# Substitutions in a nanobody against a HIT family protein

Target, a HIT family protein from Campylobacterales: MIFEDEFIKIELENSEIPWVKIFTKKEYKELSDCDESTRKRLFEAAFIVEKTMLEFYNPDKINWASFANYVPKVHIHIQARFKDDSFFPESMWGVRQRDGAKRELEIDKYIKFLKEKLY

Starting nanobody (both chains numbered sequentially): EVQLVESGGGLVQPGGSLTLSCAASGSSFSFDIMAWYRQAPGKKRELVAGIFINGRVQYMDSVKGRFTISRDNAKNSVYLQMNSLRAEDTAVYYCAAQRIASDSLRLYWGQGTLVTVSS

Predicted complex (target, then binder):
Amino acid sequence: MIFEDEFIKIELENSEIPWVKIFTKKEYKELSDCDESTRKRLFEAAFIVEKTMLEFYNPDKINWASFANYVPKVHIHIQARFKDDSFFPESMWGVRQRDGAKRELEIDKYIKFLKEKLY
Amino acid sequence: EVQLVESGGGLVQPGGSLTLSCAASGSSFSFDIMAWYRQAPGKKRELVAGIFINGRVQYMDSVKGRFTISRDNAKNSVYLQMNSLRAEDTAVYYCAAQRIASDSLRLYWGQGTLVTVSS
Repeated sequence: MIFEDEFIKIELENSEIPWVKIFTKKEYKELSDCDESTRKRLFEAAFIVEKTMLEFYNPDKINWASFANYVPKVHIHIQARFKDDSFFPESMWGVRQRDGAKRELEIDKYIKFLKEKLY
Repeated sequence: EVQLVESGGGLVQPGGSLTLSCAASGSSFSFDIMAWYRQAPGKKRELVAGIFINGRVQYMDSVKGRFTISRDNAKNSVYLQMNSLRAEDTAVYYCAAQRIASDSLRLYWGQGTLVTVSS
């Protein structure tokens, strides 16, 4: 866990790409079940993650995903995607396309940057 | 412990055929995706063909119409029928399997089998 407030928790996914998961603190089955304050904070944080990833990593695309089929509580994946990553243009859950380019993500520096924007 | 073992590689003349087989052991589940990759000397490993648990397939352009991927979910096995082989198909061929559980993708690799296409 890299960030927590009244409404959300944020976790880092260990991956070749920058990949963050934003959970609601209270468990909900669907996004439309979320109370208004939680939903507002959830999407605000998701946009902040997207903007910080764009600024810090200059990726080719940002991907958002909300599945919750295996972990059956609301959370949003935010991923910085590169044309030379192992899966592009497939999702990170699709057929691996290549041995992706190795990147120094400097993840600790990114997390510091992200936290400054989340307050 | 999941293990993937390839077989069927060897020396074949141009225009010839080979069937590669790969069996997974140590798993009580079927894989979401099984695939074949190849790596020629001095080149990056690349996807040759992939097959989803539901039977959908994906091929690299240069092998379409010549190679056929199939799977036997009951045997946890994947096959690659290679026809009309060319010198450029010479490579080490790797079997791979992908499993999605709890939002995570697990990737398993075989050790590889050599295919040499030469007169």

Every structure and every effect on binding described here comes from computation, not from experiment.

1. What does F31L, in the nanobody's CDR1, do to the starting design? Result: Predicted binding is essentially unchanged. Neither phenylalanine nor leucine makes a lasting contact with the target, which probably explains the indifference. The starting design remains the running best.

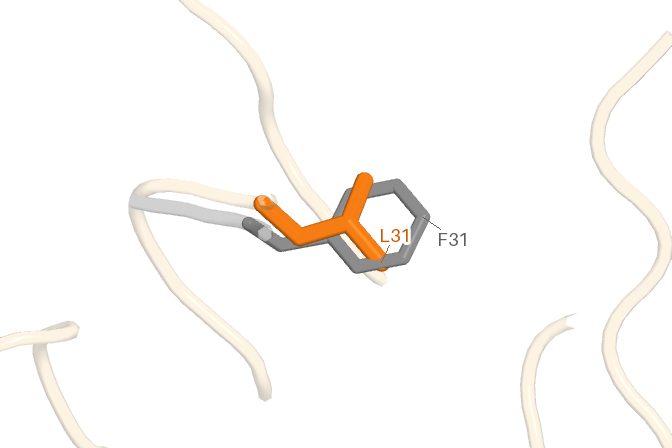
F31L, with the old side chain gray and the new one orange; target residues, blue in close-ups, are too distant to appear here. In every panel, a dashed line is a polar contact in that particular model; the text follows the consensus of the predictions, so the two can differ.

2. How does L107E, in CDR3, fare? Result: It brings a large predicted gain and becomes the running best. Leucine rests against target R96, whereas glutamate forms a salt bridge with it, so complementing that positive charge is the likely benefit. Nanobody R45 also loses its close, like-charge approach to R96 and now packs against target D99, while nanobody D103 gains contact with target V71.

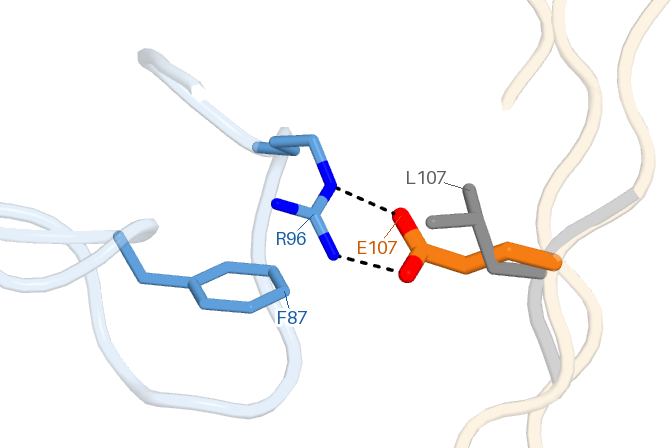
L107E beside target F87 and R96.

3. What follows from combining I33V in CDR1, Q58T in CDR2 and D103Y in CDR3? Result: The calculation strongly disfavors this mutant, and it is dropped. V33 keeps target V95 but loses G94, and T58 gives up the hydrogen bond to target Q97. In the running best, D103 forms a salt bridge with target K21, packs against V71, H75 and H77, and hydrogen-bonds to H75 and, through its backbone, W93. Tyrosine only grazes W93. All three substitutions remove contacts, so none can take the blame alone.

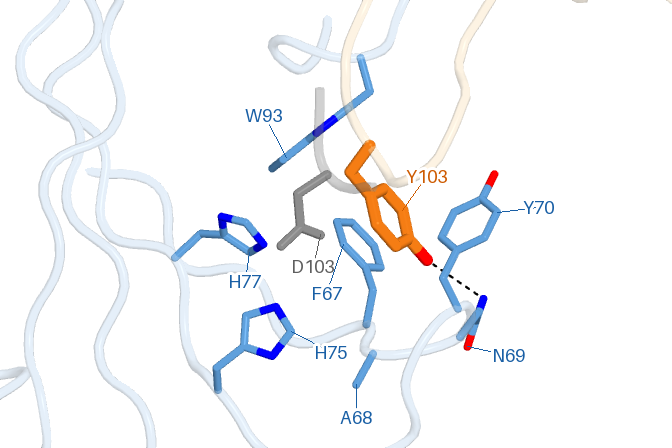
D103Y among target residues including F67, Y70, H75, H77 and W93.

4. What about D103S alone? Result: It is expected to hurt and is not kept. Serine only brushes target W19, H77 and W93, giving up the K21 salt bridge and both hydrogen bonds. A short, neutral side chain seems a poor partner for this lysine and histidine patch.

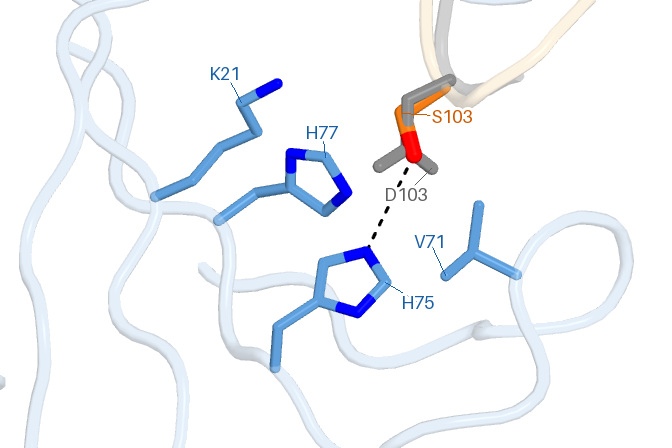
D103S with target K21, V71, H75 and H77.

5. How does S104G, in CDR3, compare with the running best? Result: This is a predicted loss, so serine stays. Glycine gives up only a faint contact with target E13, but neighboring D103 loses its salt bridge to target K21, packing against V71 and hydrogen bond to H75. A new backbone hydrogen bond between nanobody R45 and target D99 does not compensate. Glycine's flexibility may loosen the loop that positions D103.

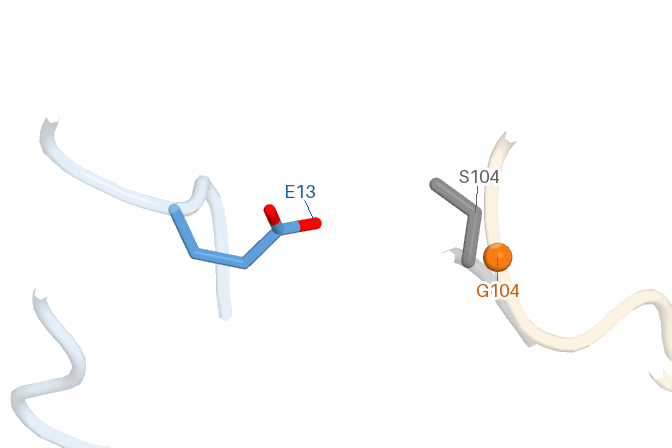
S104G near target E13.

6. What happens with S104V? Result: The prediction hardly moves, and the running best stands. Valine lightly touches target E13, as serine does, and also skims W93. This peripheral position appears to tolerate a small hydrophobic group.

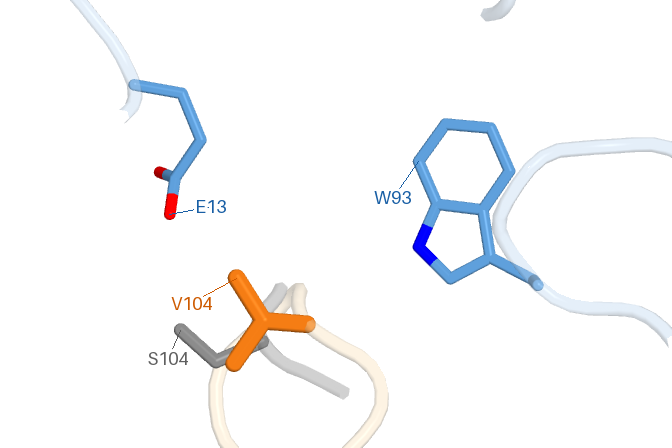
S104V near target E13 and W93.

7. And with S104K? Result: Computed binding is about the same, so lysine is not adopted. It forms a salt bridge with target E13 but sits near the positive target K21, and nanobody D103 loses its own bridge to K21. These electrostatic changes plausibly cancel.

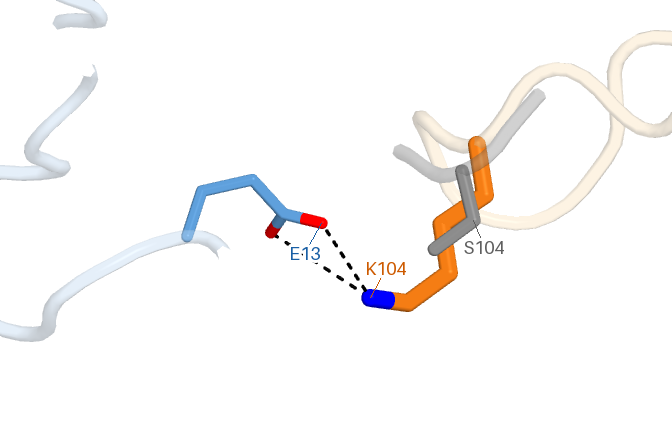
S104K near target E13.

8. What is the effect of D103A, L105I and E107W together in CDR3? Result: The mutant shows a large predicted loss and is discarded. It cannot be placed reliably on the target, so its contacts are unknown. It removes the acids that pair with target K21 and R96 and reshapes the side chain lying against target F87. Losing both charges is a reasonable explanation, though the effects cannot be separated.

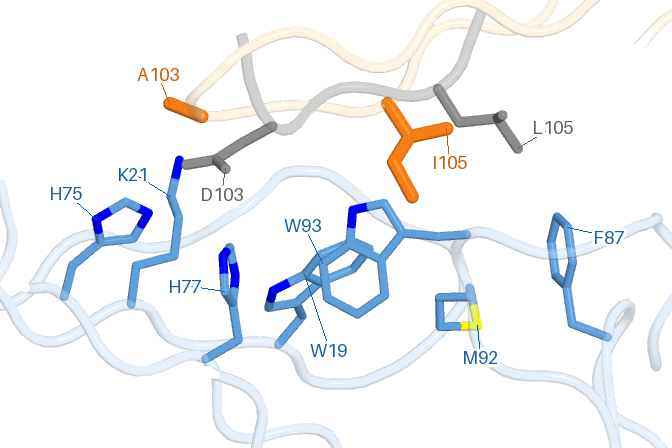
D103A and L105I with target residues including K21, H75, H77, F87 and W93.

9. What is the effect of S102D, D103E and R106Y together in CDR3? Result: The calculation favors this mutant, and all three substitutions enter the running best. D102 packs against target Y70, which serine only grazes. E103 keeps the hydrogen bonds to target H75 and W93, adds others to H77 and the A68 backbone, and packs against F67 and H77. It gives up the K21 salt bridge and packing with V71 and H75, and nanobody I100 no longer packs against Y70. Position 106 has no stable contact before or after. Glutamate's longer reach may suit the histidine site, but no mutant tests it alone.

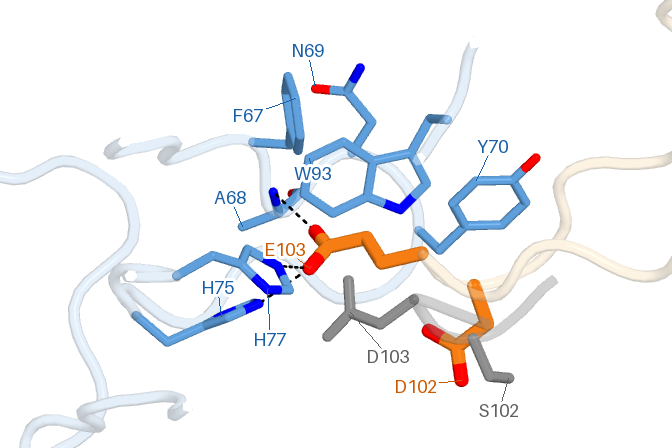
D103E and S102D with target residues including F67, A68, Y70, H75 and H77.

10. How do F31L in CDR1, V57T in CDR2 and A101L in CDR3 fare as a set? Result: They are neutral in the calculation and are left behind. Positions 31 and 57 stay out of steady contact. L101 lies against target Y70 more fully than alanine does, yet the mutant gains nothing overall.

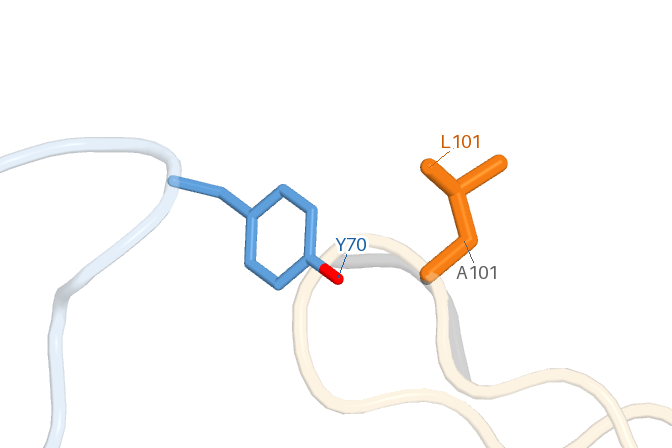
A101L beside target Y70.

11. What does F31L alone do to the current running best? Result: No real change in binding is predicted, and F31 stays. As in the starting design, neither side chain engages the target.

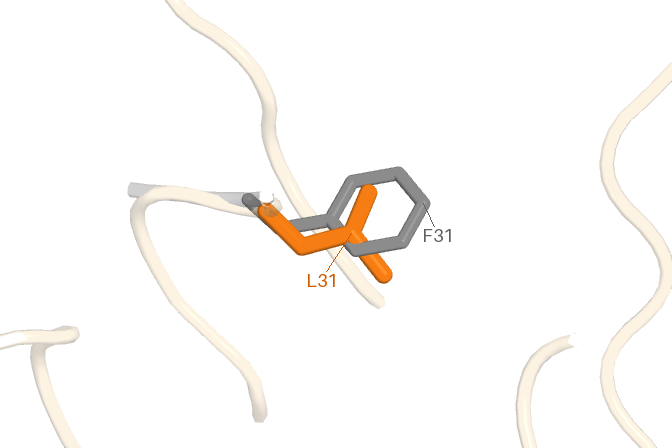
F31L, with no target residue near enough to draw.

12. What comes of E103R, S104L and L105F in CDR3? Result: They are expected to hurt greatly and are rejected. No dependable bound arrangement emerges. Arginine reverses the charge facing target H75 and H77, while bulkier groups replace the serine near target W93 and the leucine against F87. Lost hydrogen bonds and crowding are both possible causes.

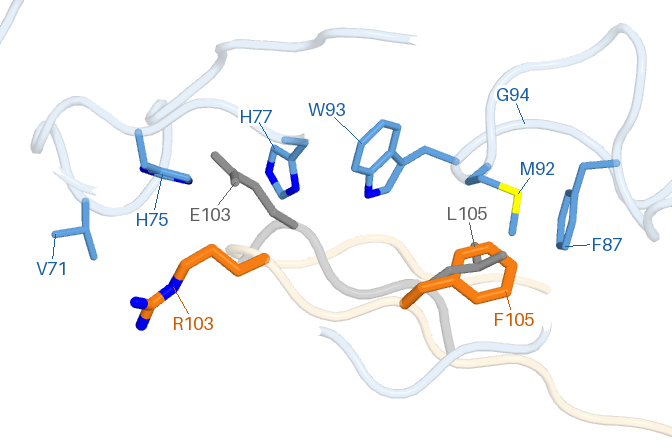
E103R and L105F laid onto the earlier design's pose, with target residues including H75, H77, F87 and W93.

13. How does S30I, in CDR1, compare? Result: Predicted binding stays level, leaving the running best as it is. Neither residue holds a contact with the target, so the added hydrophobic surface apparently has no partner.

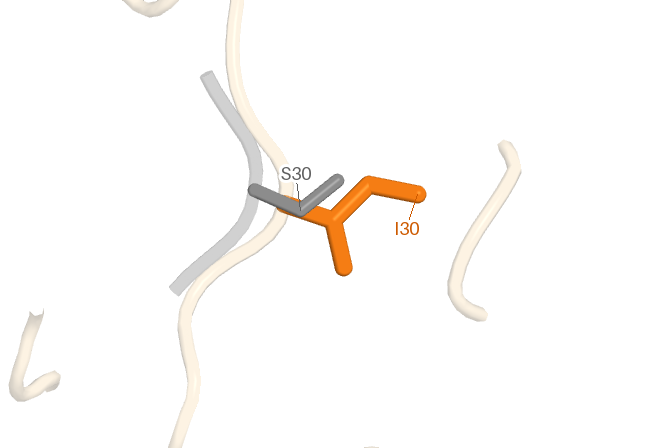
S30I, with no target residue within drawing range.

14. What does D102F do in CDR3? Result: The calculation shows no clear preference, and aspartate is retained. Both side chains pack against target Y70, suggesting that this contact does not depend on a negative charge.

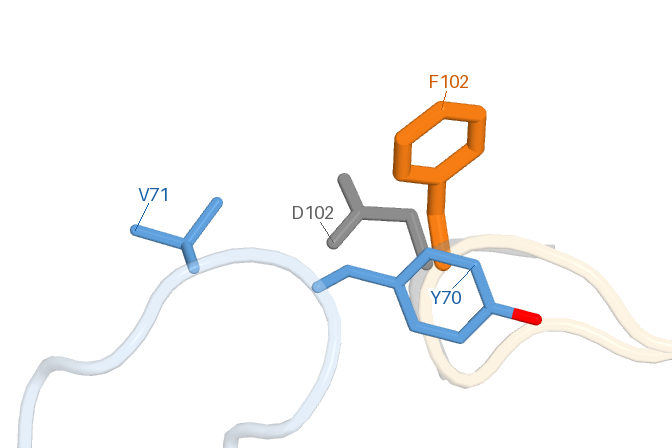
D102F with target Y70 and V71.

15. What happens with S104T in CDR3? Result: It gives a predicted gain and joins the running best. Serine and threonine both just brush target W93, so the contacts do not explain the difference. Branching combined with a hydroxyl might steady the loop, although branched valine makes no difference in the earlier design of mutant 6.

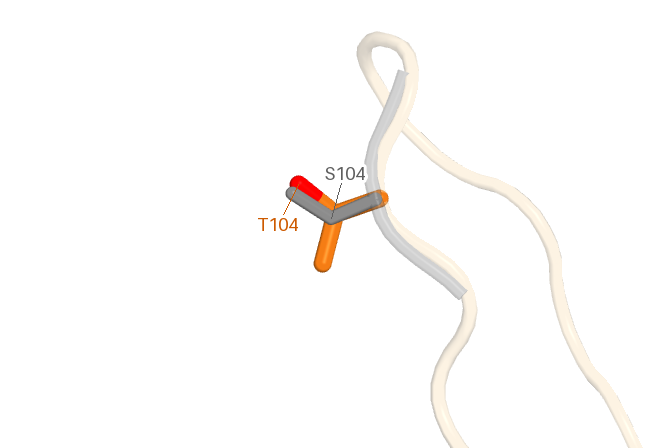
S104T, with no target residue close enough to show.

16. How does L105Q, in CDR3, fare? Result: It is disfavored by the calculation, so leucine stays. Glutamine still lies against target F87 and adds a hydrogen bond to the backbone of target M92. That bond may not repay the cost of taking a polar amide out of water and setting it against an aromatic ring.

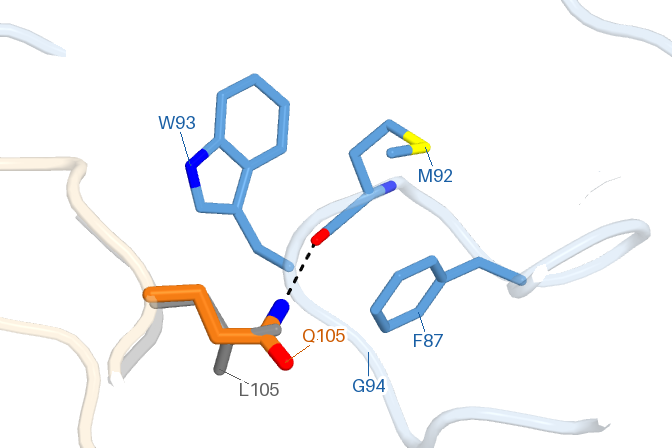
L105Q with target F87, M92, W93 and G94.

The best design overall is mutant 15, which carries S102D, D103E, S104T, R106Y and L107E and shows a large predicted gain over the start.

Final nanobody: EVQLVESGGGLVQPGGSLTLSCAASGSSFSFDIMAWYRQAPGKKRELVAGIFINGRVQYMDSVKGRFTISRDNAKNSVYLQMNSLRAEDTAVYYCAAQRIADETLYEYWGQGTLVTVSS

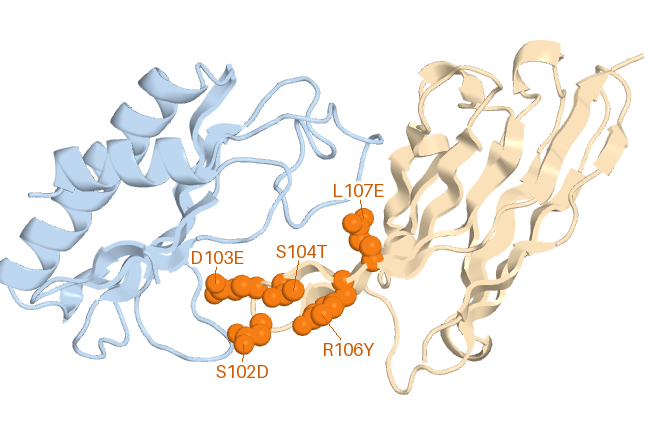
The final complex, with the target pale blue, the nanobody pale orange and side chains that differ from the start as orange spheres.

Against this target, the predictions favor two acidic anchors in CDR3. Glutamate at 107, paired with target R96, gives the clearest gain from a single substitution. An acid at 103 engages target H75 and H77, with glutamate present in the best combination. Between them, threonine is preferred at 104 and hydrophobic leucine at 105, against target F87.

The rest of the modelled interface largely grips the target loop from W93 to D99. Hydrophobic nanobody residues I33, L47 and F52 cover target V95, aromatic Y37 and W109 lie against target R96, and I100 meets target W93. Nanobody Q58 and Q98 supply hydrogen bonds, and R45 pairs with target D99. Most of these positions are never varied, so their preferences remain untested.

The calculations disfavor serine at 103, glycine at 104 and glutamine at 105, as well as every tested combination that removes the acid at 103. They are largely indifferent to the substitutions tried at 30, 31, 57 and 101, and to aspartate versus phenylalanine at 102.